Target, a YbjN domain-containing protein from Rhodovulum: MKRLVHALWALPLAAQAASADVIASDPDSVLKALQSKGLAATMETDDLGDPKIVSHLTGDSNTEFIVLFYGCTDNVDCSSVQFYVAYDMKDPVTALKMNQWNREWLFTKATLDDEGDPGLEMDVILAKPGIDKKLFMTTIDIWQQSIDAFEDYIDW

Starting design, a 92-residue minibinder: QESEVAREMKAGLRERLASSTDPEERAALIRFLEKFEETGSSRGVPKEDTIALARPLKKAANEEGNMLAAALLRPAKIILELNAPGGPSNSR

The site lay across the target's strands and neighbouring loops. Target I66, L68, Y70 and Y84 offered a largely nonpolar surface, flanked by acidic stretches at D46 to D50 and D113 to E115. The binder laid helix 4 over the strands, set helix 3 beside target D47 and L48, and ran its C-terminal tail past target A86. All structures and outcomes described here were computed, and none was measured. Each round mutated the incumbent, the best design up to that point.

Round 1, P88F, finished about level with the starting design in the prediction. In the binder's tail, the proline had rested on target I66, while the phenylalanine also reached E64, F65, Y84, V85 and A86. Covering more surface brought no clear gain, perhaps because the tail gave up proline's rigidity in exchange. The mutation was not kept.

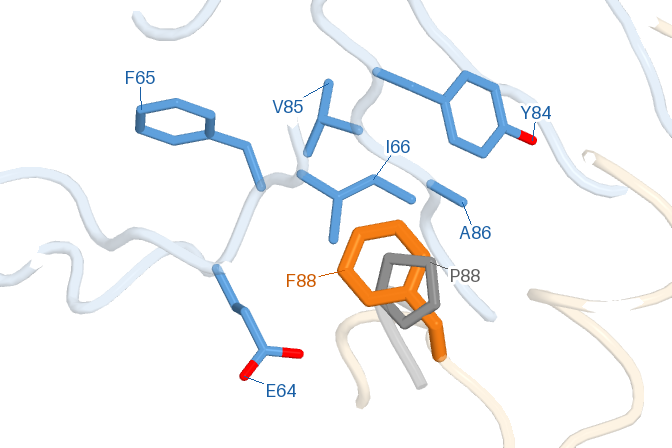
P88F beside target E64, F65, I66, Y84, V85 and A86, with the old side chain in gray, the new one in orange and target residues in blue. Each close-up shows one of several predicted models, with close polar atoms joined by dashes; the description keeps to bonds found in a majority of the models.

In round 2, P56R came out ahead in the prediction and became the incumbent. Neither residue at this helix 3 position made a lasting contact with the target. Elsewhere, binder A6 met target D114, binder N62 hydrogen-bonded to the backbone of target C72, and binder P88 formed a backbone hydrogen bond with target A86. Binder L80 and L82 lost their packing. The benefit was probably indirect: proline disrupts a helix, and arginine both suits one and adds positive charge near an acidic target.

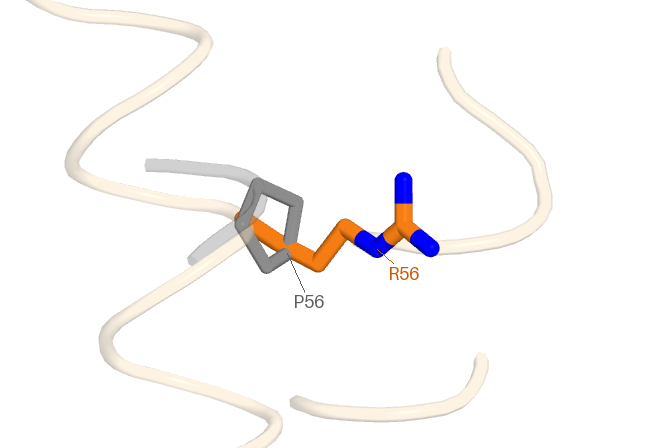
P56R, with no target residue near enough to be drawn.

Round 3 tried P88F on the new incumbent, and the result was less likely to bind, by the model. The phenylalanine covered the same patch as before, but the proline it replaced now touched target Y84 as well as I66 and held the backbone bond to A86, which the mutation removed. A better-seated tail may have had more to lose. In neither background did the larger ring help.

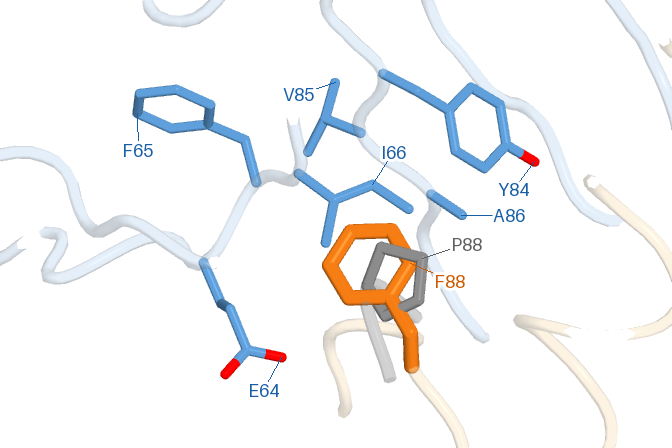
P88F on the P56R design, with target E64, F65, I66, Y84, V85 and A86.

With R55A in round 4, the design was more likely to bind, by the model, and took over as incumbent. The helix 3 arginine had only grazed target D47 and L48, and the alanine just brushed L48. Binder F36 gained packing against target D114, while A6 lost it. Binder R74 moved its salt bridge from target E121 to D123 and left the like charge of target K109. Plausibly, a small helix-forming residue in place of a long, little-used one let the binder settle differently.

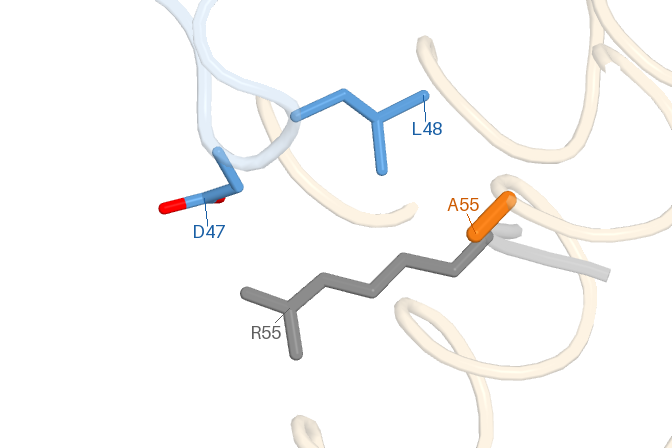
R55A next to target D47 and L48.

Round 5, N62S, fell behind in the prediction. The asparagine on helix 3 had hydrogen-bonded to the backbone of target C72, whereas serine held no consistent contact. Binder K58 also stopped packing on C72. Serine is polar too, but it was probably too short to secure this edge of the interface.

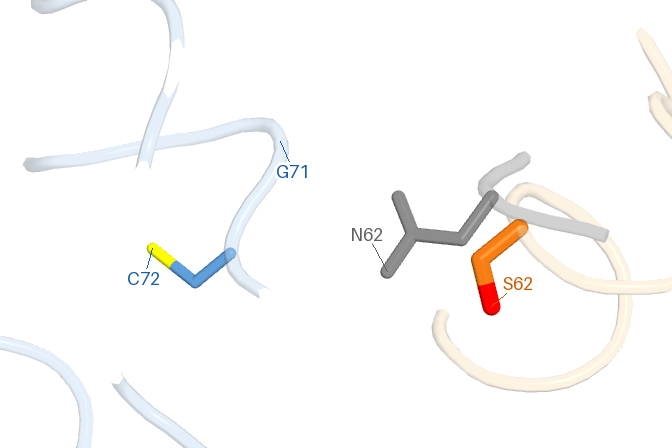
N62S near target G71 and C72.

G40E, in round 6, left the design less likely to bind, by the model. The loop glycine had lightly touched target D114. The glutamate found no stable partner, and binder F36 lost its contact with D114. Either an added negative charge near an acidic loop or the loss of glycine's backbone freedom could account for this.

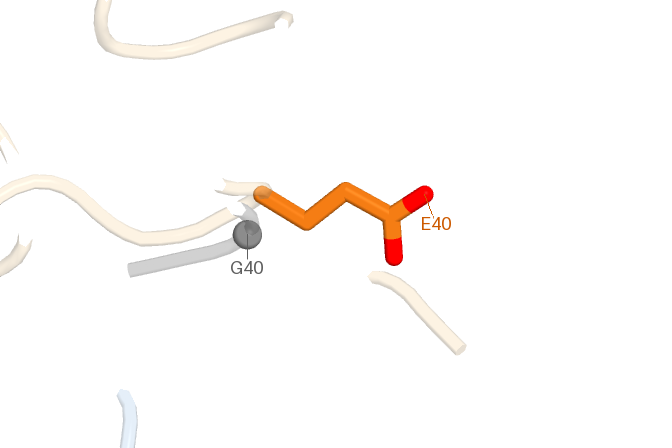
G40E, with no target residue within drawing range.

Round 7, A6S, made no real difference to the prediction and was dropped. Both residues at this helix 1 position only skimmed target D114. Binder S41 gained a hydrogen bond to D114 as F36 lost its packing there, but the new hydroxyl found no evident role of its own.

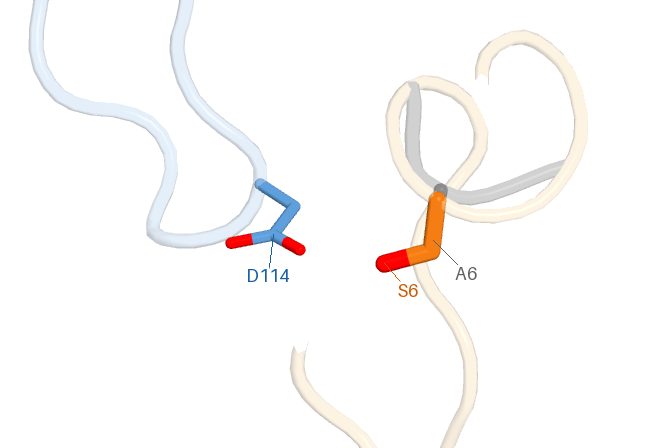
A6S beside target D114.

In round 8, I78F came out behind in the prediction. The isoleucine on helix 4 had packed against target Y84, and the phenylalanine added L68, Q82 and E121. The wider reach may have meant crowding, with a rigid ring pressed against polar groups where a compact aliphatic side chain had fitted.

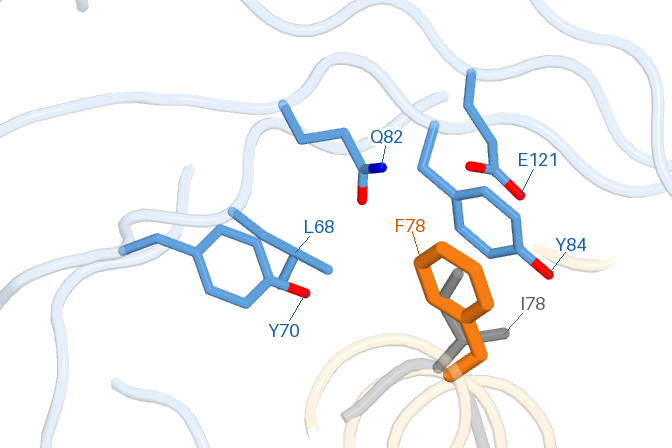
I78F among target L68, Y70, Q82, Y84 and E121.

For round 9, A6K, the model saw about the same chance of binding, so the incumbent stayed. Lysine packed on target D114, which alanine had hardly reached, but formed no salt bridge. Among other shifts, binder R43 lost its salt bridge to target E115 and binder S41 gained a hydrogen bond to it. Taken with A6S, this suggested a tolerant position.

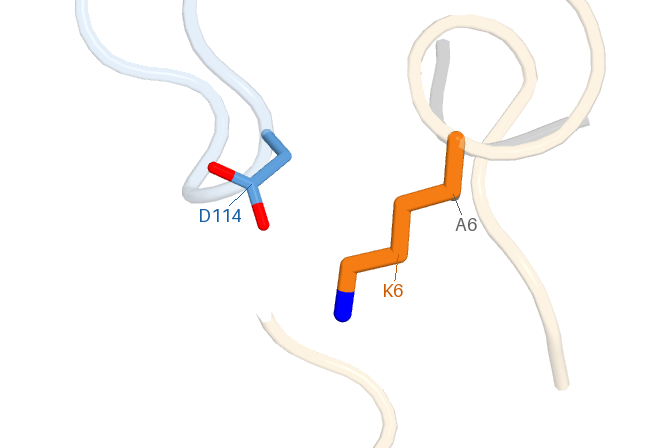
A6K beside target D114.

Round 10, K77R, was less likely to bind, by the model. The helix 4 lysine had formed salt bridges with both target D46 and D50, hydrogen-bonded to the F69 backbone and packed on Y70. Arginine kept most of this and added packing on L48, but lost D50. Binder E81 also ended up near the like charge of target D46. Lysine's compact charged tip seemed to fit between the aspartates better than arginine's broad, flat one.

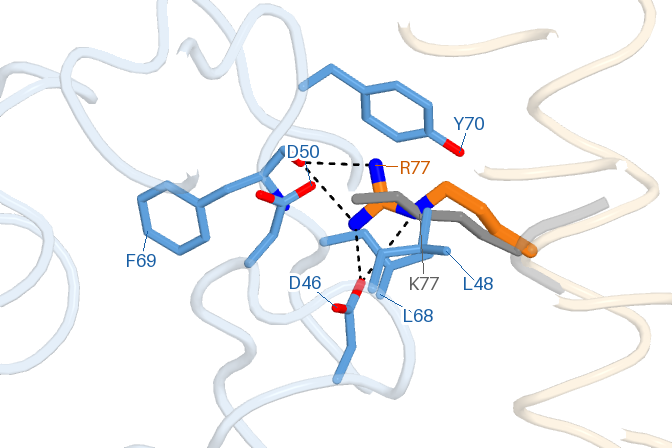
K77R with target D46, L48, D50, L68, F69 and Y70.

L73E, in round 11, also trailed the incumbent in the prediction. The glutamate still lay against target Y70, as the helix 4 leucine had, but it brought a negative charge close to target D50. Binder R74 lost its salt bridge to target D123 as well. Repulsion and a poorer nonpolar match for the tyrosine were the likely causes.

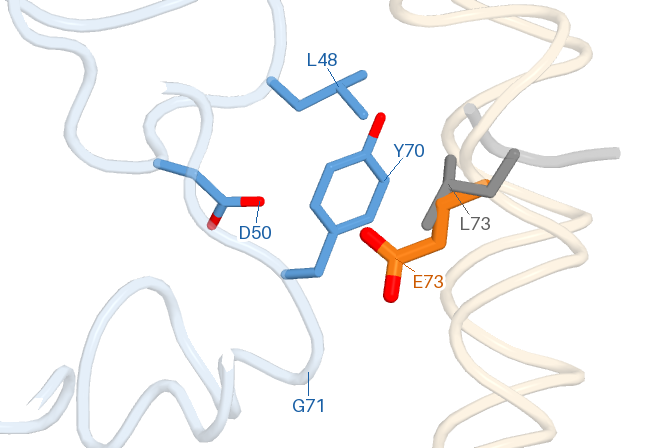
L73E near target L48, D50, Y70 and G71.

Round 12, S41A, left the prediction essentially unchanged and was not carried forward. Serine and alanine alike sat at the fringe of target D114 and E115, and no other contact moved. The hydroxyl in this binder loop appeared dispensable, although it had made hydrogen bonds in several variants.

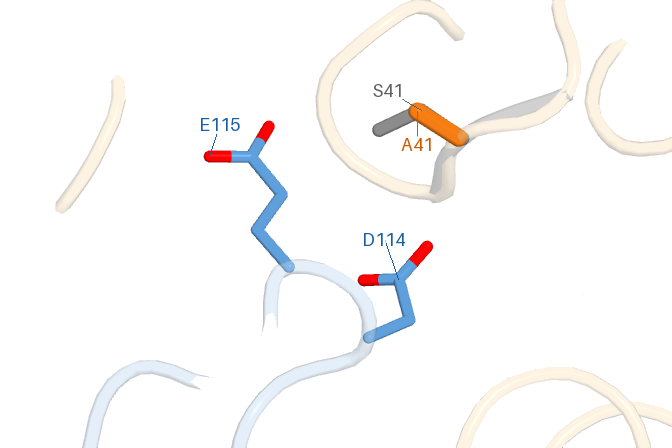
S41A next to target D114 and E115.

In round 13, S3H made the design less likely to bind, by the model. Near the binder's N-terminus, the serine had hydrogen-bonded to the backbone of target D114. Histidine lay against D114, E115 and G116 without that bond. A small, well-placed hydroxyl was apparently worth more here than broader packing.

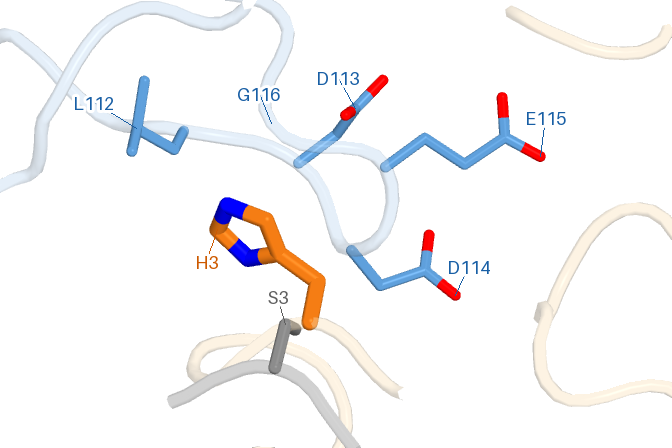
S3H along target L112, D113, D114, E115 and G116.

Round 14, S42N, roughly tied with the incumbent in the prediction and did not replace it. Asparagine preserved the loop serine's backbone and side-chain hydrogen bonds to target D114 and added packing there, while binder M9 and F36 lost theirs. Either small polar residue seemed able to serve the aspartate.

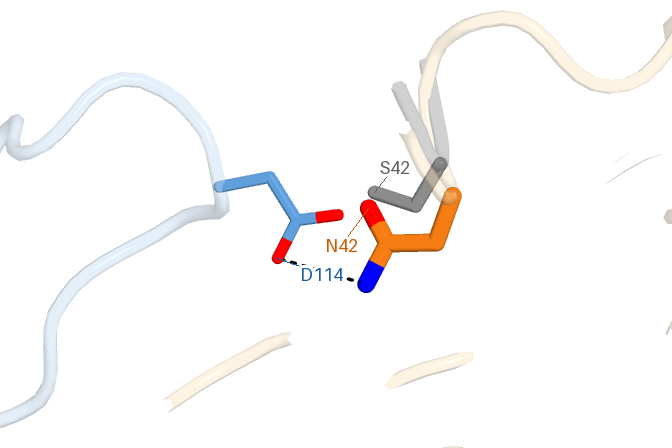
S42N against target D114.

With R74H in round 15, the design came out behind in the prediction. The helix 4 arginine had packed on target Y70 and formed a salt bridge with D123. Histidine instead hydrogen-bonded to Y70, Q82 and E121. Being shorter and mostly uncharged, it probably could not replace arginine's combination of packing and long charged reach.

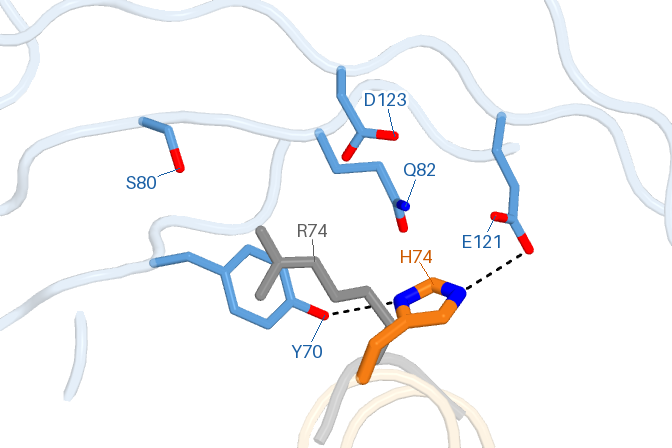
R74H among target Y70, S80, Q82, E121 and D123.

The best design overall was the round 4 incumbent, carrying R55A+P56R. It came out far ahead of the start in the prediction, and its interface was modelled with confidence.

Final design: QESEVAREMKAGLRERLASSTDPEERAALIRFLEKFEETGSSRGVPKEDTIALAARLKKAANEEGNMLAAALLRPAKIILELNAPGGPSNSR

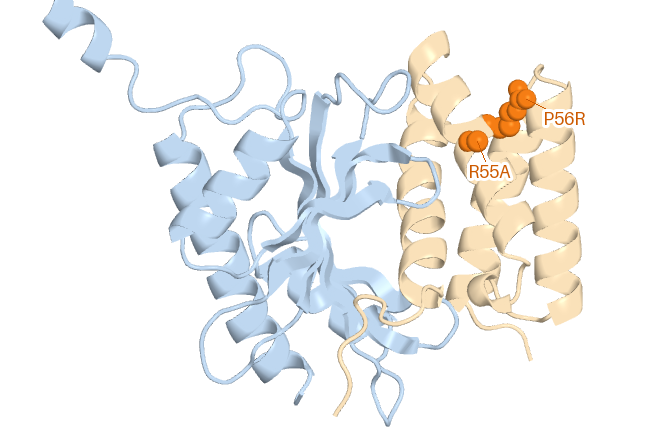
The final complex, with the target in pale blue, the binder in pale orange and the side chains changed from the start as orange spheres.

For this target, the predictions favored a helix across the strands with closely matched side chains. On the binder, that meant lysine at 77 for target D46 and D50, arginine at 74 for target Y70 and D123, and aliphatic residues at 73 and 78 for target Y70 and Y84. At the edges, they favored hydrogen bonders of suitable length: asparagine at 62 for the target C72 backbone, and serine at 3 and serine or asparagine at 42 for target D114. Binder E81, paired with target K52, and N90, bonded to the target backbone around A86, also carried the modelled interface but were never varied.

The predictions disfavored new acidic residues near the target's aspartates, and gave no reward to larger rings at binder positions 3, 78 and 88 despite their wider contact. Positions 6 and 41 tolerated the changes tried. Both gains came from helix 3 positions that hardly met the target, so the predictions also favored attention to the helix behind the contacts, with alanine at 55 and arginine in place of proline at 56.